# Fitting a minibinder to an Acinetobacter BLUF protein

How can one small protein complement a surface that mixes nonpolar side chains, charged groups and exposed strand backbone? Each calls for different chemistry: close packing, an opposite charge or aligned hydrogen bonds. This is the problem posed by a site on a BLUF domain-containing protein from Acinetobacter, approached here with an 82-residue minibinder.

The target sequence, possibly one domain of the protein: MTFQLCYASKTTSPHHQILNDLRDILGEARDFNILHQVQGVLYFADEHFFQCLEGEEVIILHVLEKLHKDPRHHQIKLFRAGHVEQGHFSQWSMKYVRRNGKIQQYFESKGYKHFRPLSLDEQDIPTLLKLLYEIEQPEEFV

The starting binder: MIFRYRDGDFRYTAEPFEYESEDEDGNPVYNILIYVRVESRSGKVTTFDSPFTISEPYSDAQYLRRMRRAVRKAARKMRAAQ

All structures and outcomes here are computed predictions, and none has been tested by experiment. Each design makes one change to the baseline, the best binder so far, which at first is the starting sequence.

## 1. R4Y

Binder R4, in the first strand, makes backbone hydrogen bonds with target E140 and V142 and lies against target F141. What does tyrosine do here?

Result: The change is predicted to be neutral, and the baseline stays. Y4 keeps these contacts and also touches target E139. The pairing runs through the backbone, which probably explains the tolerance.

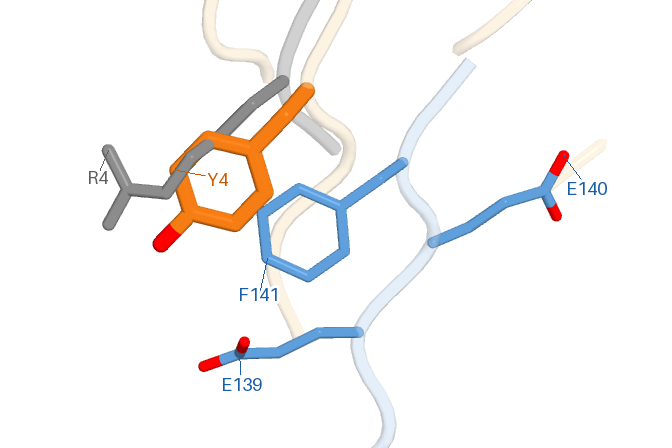
R4Y beside target E139, E140 and F141, with the old side chain gray, the new one orange and target residues blue. Dashes in these pictures mark polar contacts in a single prediction; some don't hold up in repeat predictions, and the text doesn't count them.

## 2. Y63E

Y63, in the binder's helix, only grazes target R98. What follows from placing glutamate near that arginine?

Result: The modelled interface deteriorates sharply, and Y63 stays. The variant cannot be placed reliably on the target. Losing so slight a contact hardly explains this; perhaps replacing a large ring with a charge disturbs the binder's own packing.

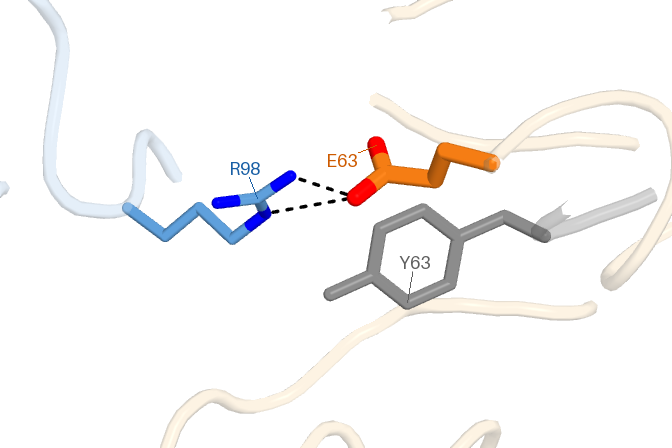
Y63E with target R98.

## 3. N31W

Binder N31, in the third strand, makes marginal contact with target L19. How does a much larger tryptophan fare?

Result: The modelled interaction is about as strong as before, so N31 remains. W31 rests against target H15, and binder Y19 gains a hydrogen bond to target E47, but the added contacts bring no clear advantage.

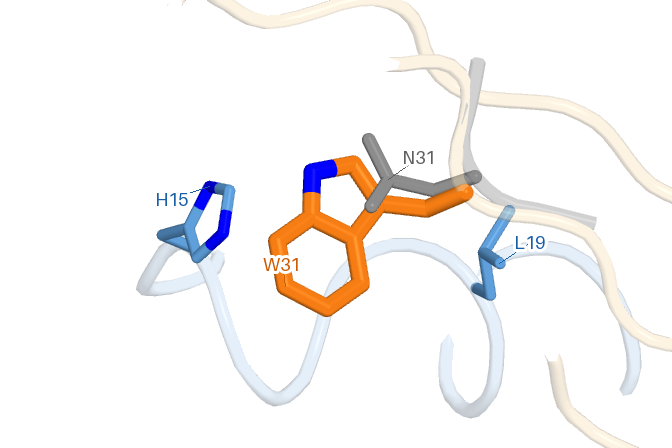
N31W with target H15 and L19.

## 4. Y35H

Binder Y35, also in the third strand, lies against target R23. What happens with histidine's smaller, more polar ring?

Result: The modelled interface improves, and this design becomes the baseline. H35 still lies against target R23, so the contacts do not explain the gain. The smaller ring may fit more comfortably beside the arginine.

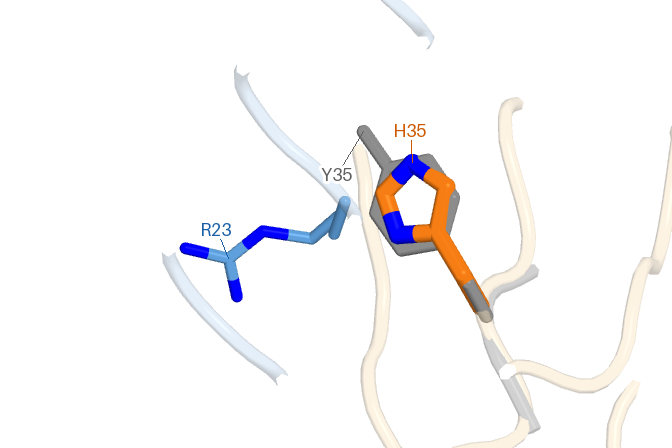
Y35H with target R23.

## 5. D49M

Binder D49, in the fourth strand, forms a salt bridge with target R23. What is the effect of uncharged methionine?

Result: The change is predicted to be strongly deleterious and is dropped. No dependable bound arrangement emerges. Methionine cannot balance the arginine's charge, which suggests that the salt bridge helps anchor the binder.

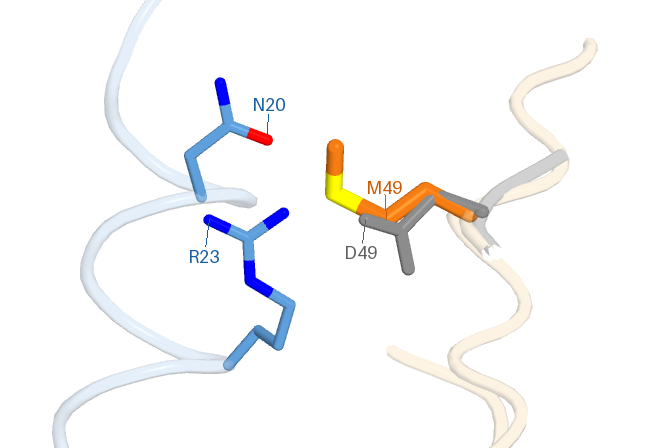
D49M overlaid on the baseline's pose, with target N20 and R23.

## 6. L33I

Binder L33, in the third strand, nestles against target L19 and R23. Does switching to its isomer, isoleucine, matter?

Result: The modelled interaction gets weaker, and leucine stays. I33 touches target L19 but no longer R23. Isoleucine branches closer to the backbone and probably fills this space less well despite its equal size.

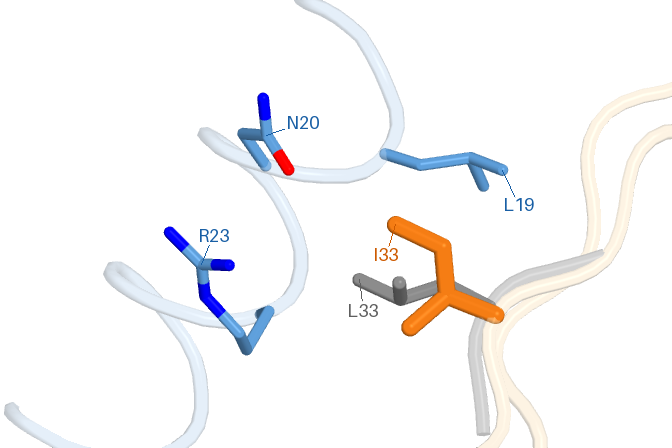
L33I with target L19, N20 and R23.

## 7. R68E

R68, in the binder's helix, forms a salt bridge with target E140. What does reversing its charge do?

Result: The modelled interface holds about level, and the baseline is unchanged. E68 has no persistent contact with the target. The bridge apparently contributes little, and the glutamate may avoid repulsion by turning toward solvent.

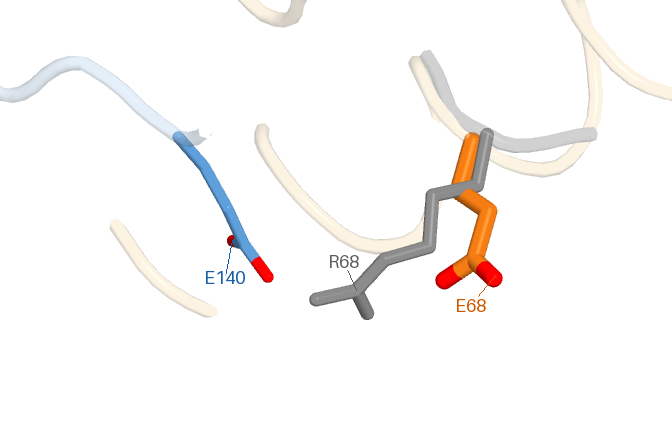
R68E with target E140.

## 8. E18A

Binder E18, in the second strand, hydrogen-bonds through its backbone to target Y96, while its side chain lies along target R98 in a salt bridge. What happens on trimming it to alanine?

Result: The predicted effect is neutral, and E18 is retained. A18 keeps the bond to target Y96, but both it and binder P16 lose contact with target R98. The glutamate side chain seems dispensable.

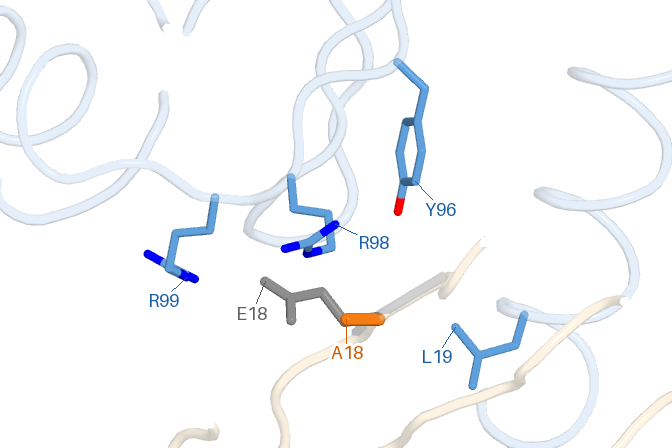
E18A with target L19, Y96, R98 and R99.

## 9. L64F

L64, in the binder's helix, just brushes target E140. How does phenylalanine compare?

Result: The modelled interaction gets stronger, and L64F joins Y35H in the baseline. F64 packs against target P138, E139 and E140. Its broad ring probably covers the proline and the nonpolar parts of the glutamates, surface that leucine scarcely reaches.

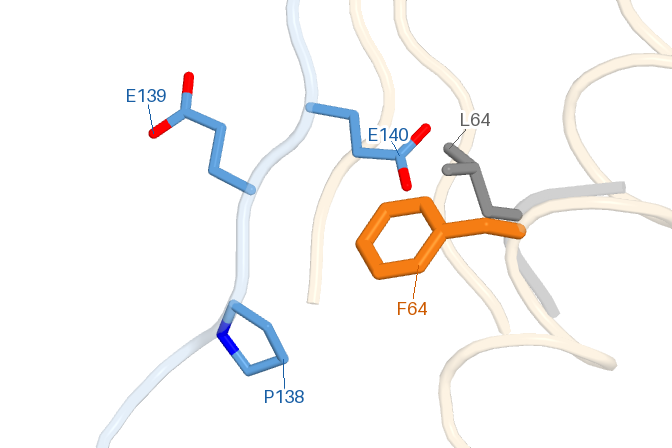
L64F with target P138, E139 and E140.

## 10. E20D

Binder E20, in the second strand, makes a salt bridge with target R99. What if the acid is one carbon shorter?

Result: Little changes in the predicted strength, so E20 stays. D20 preserves the bridge and also packs against target R99. The long, flexible arginine can presumably meet either acid.

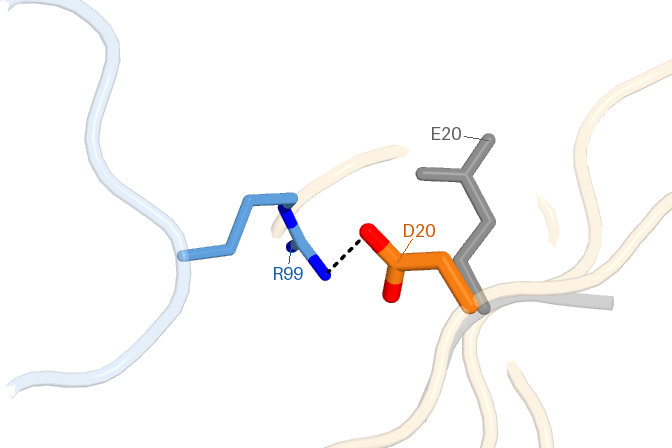
E20D with target R99.

## 11. E18Q

Binder E18 still has its backbone bond to target Y96 and its salt bridge with target R98. How does glutamine, similar in shape but uncharged, behave?

Result: The change is predicted to be neutral and is not adopted. Q18 keeps the backbone bond and rests on target R98 without a salt bridge. Binder Y19 shifts its hydrogen bond from target E47 to the backbone of target H15, while binder E20 touches target R99 and nears the like-charged target D46. As with alanine, the charge at position 18 appears unnecessary.

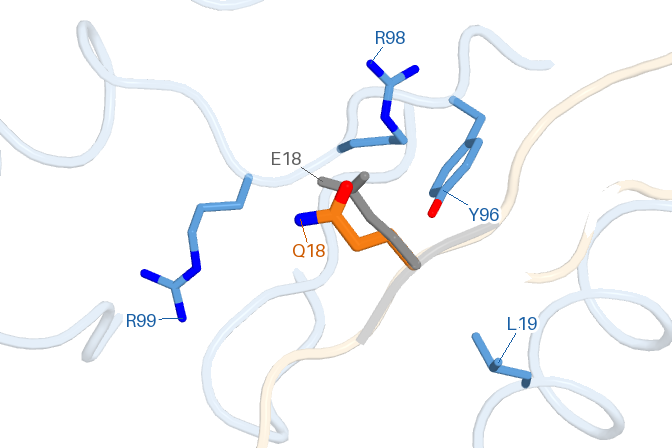
E18Q with target L19, Y96, R98 and R99.

## 12. Y63L

In the current baseline, binder Y63 lies against target R98. What does leucine do at this helix position?

Result: The modelled interface neither improves nor deteriorates appreciably, and Y63 remains. L63 only skims target R98, which gains a salt bridge with binder D60. Taken with Y63E, this suggests that nonpolar bulk matters more than the ring itself, although the new bridge may compensate and the two baselines differ.

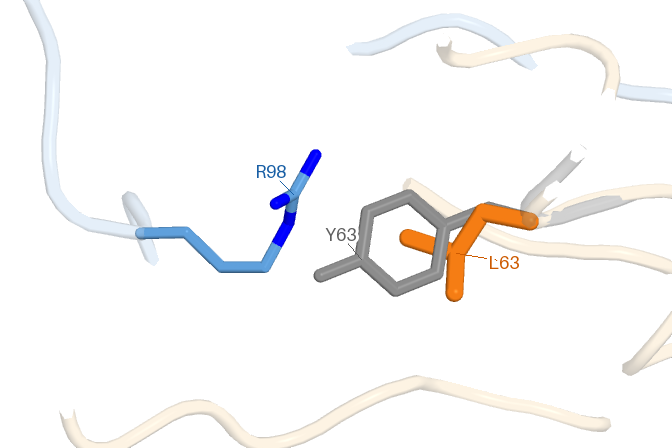
Y63L with target R98.

## 13. M1W

M1, in the loop at the binder's N terminus, touches target P138. What comes of putting tryptophan there?

Result: The change is predicted to be deleterious, and M1 is kept. W1 reaches target R98 as well as P138, but binder R6 loses its backbone hydrogen bonding with target V142. The bulky ring may shift the first strand and loosen its far end.

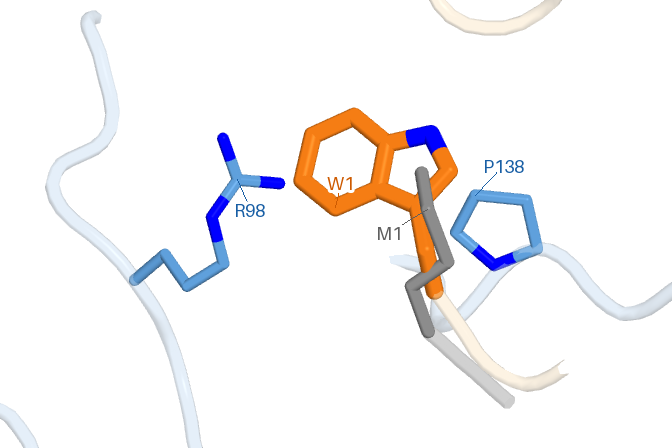
M1W with target R98 and P138.

## 14. F3Y

Binder F3, in the first strand, sits against target E140 and V142. Does adding a hydroxyl make a difference?

Result: The modelled interaction stays much the same, as does the baseline. Y3 keeps the packing, and the backbone of binder M1 gains a hydrogen bond to target Q137. The ring common to both residues probably does the work.

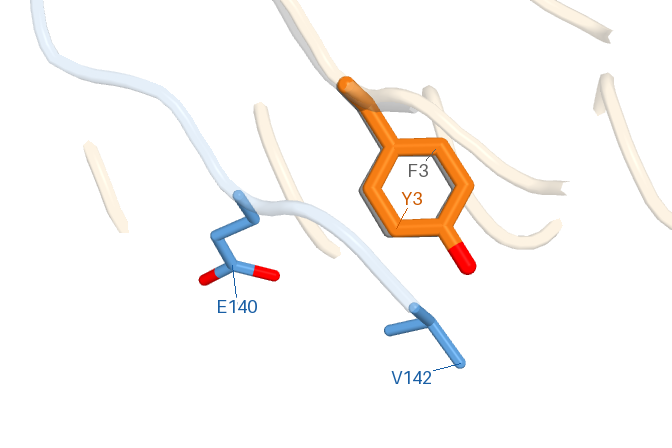
F3Y with target E140 and V142.

## 15. R68A

Binder R68 still pairs with target E140 from the helix. What happens when alanine removes most of the side chain?

Result: The predicted outcome is neutral, and R68 stays. A68 makes no lasting target contact, again suggesting a dispensable bridge. Binder R6 also loses its backbone bonding with target V142, so that loss alone is unlikely to explain the M1W result.

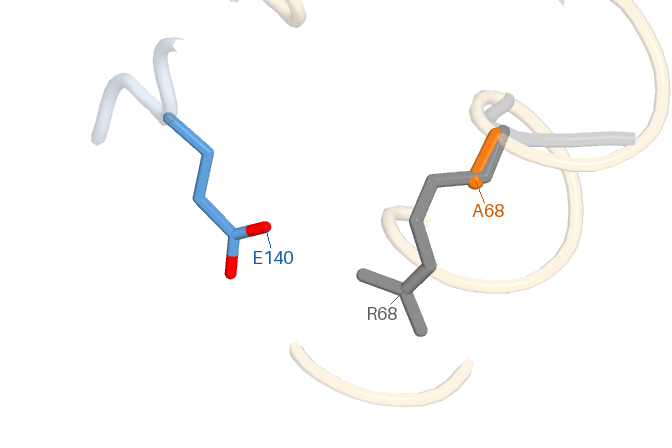
R68A with target E140.

## 16. R68Y

What if binder R68, with its salt bridge to target E140, gives way to an aromatic tyrosine?

Result: The modelled interface is about as good as before, and the baseline stands. Y68 finds no stable partner on the target, while binder E20 gains packing against target R99. With acidic, small and aromatic replacements all tolerated, this position appears to contribute little.

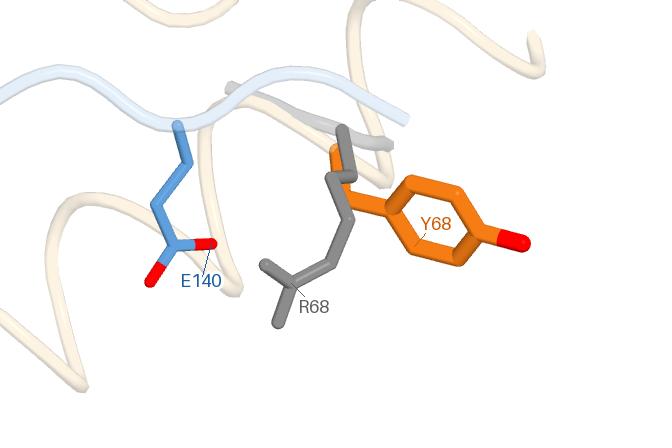
R68Y with target E140.

## 17. R4Y

Binder R4 now has a salt bridge with target E139, besides its backbone bonds to target E140 and V142 and its contact with target F141. How does tyrosine fare in this setting?

Result: It is again predicted to be neutral, and R4 is retained. Y4 trades the bridge for packing against target E139 and keeps the other contacts, while the backbone of binder M1 gains a hydrogen bond to target Q137. Strand pairing seems to matter more here than charge.

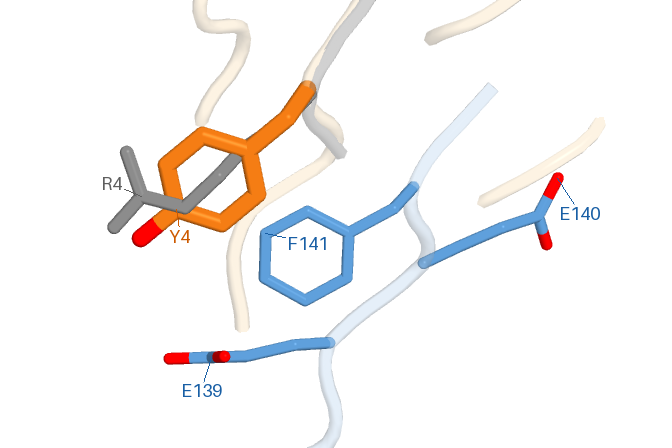
R4Y with target E139, E140 and F141.

## The best design and what the target wants

The best design is Y35H/L64F. Its modelled interaction is far stronger than that of the starting binder, and its interface is predicted with confidence.

Its sequence: MIFRYRDGDFRYTAEPFEYESEDEDGNPVYNILIHVRVESRSGKVTTFDSPFTISEPYSDAQYFRRMRRAVRKAARKMRAAQ

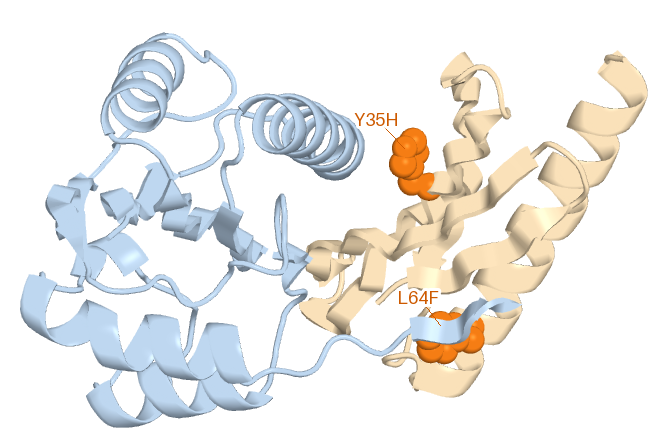
The whole final complex, with the target pale blue, the binder pale orange and the side chains changed by Y35H/L64F as orange spheres.

Around target R23, the predictions favor a precise fit: an acid at binder position 49, leucine over isoleucine at 33, and histidine over tyrosine at 35. Nearby, binder F17 and Y19 cover the target's helical surface and binder E15 pairs with target R30, though no change tests these residues.

Along target P138 to V142, the predictions favor backbone pairing with the binder's first strand, supported by phenylalanine at binder position 64. Within that strand, phenylalanine or tyrosine serves at 3, and arginine or tyrosine at 4. Elsewhere on the binder, position 63 appears to need a bulky, largely nonpolar side chain, position 20 accepts either acid, and the salt bridges from 4, 18 and 68 are individually dispensable.

The predictions argue against replacing the binder's acid at 49 with a nonpolar residue, or introducing glutamate at 63, isoleucine at 33 or tryptophan at 1. Extra contacts alone do not ensure a better modelled interface: the gains come from a smaller ring beside target R23 and a larger side chain against target P138 to E140.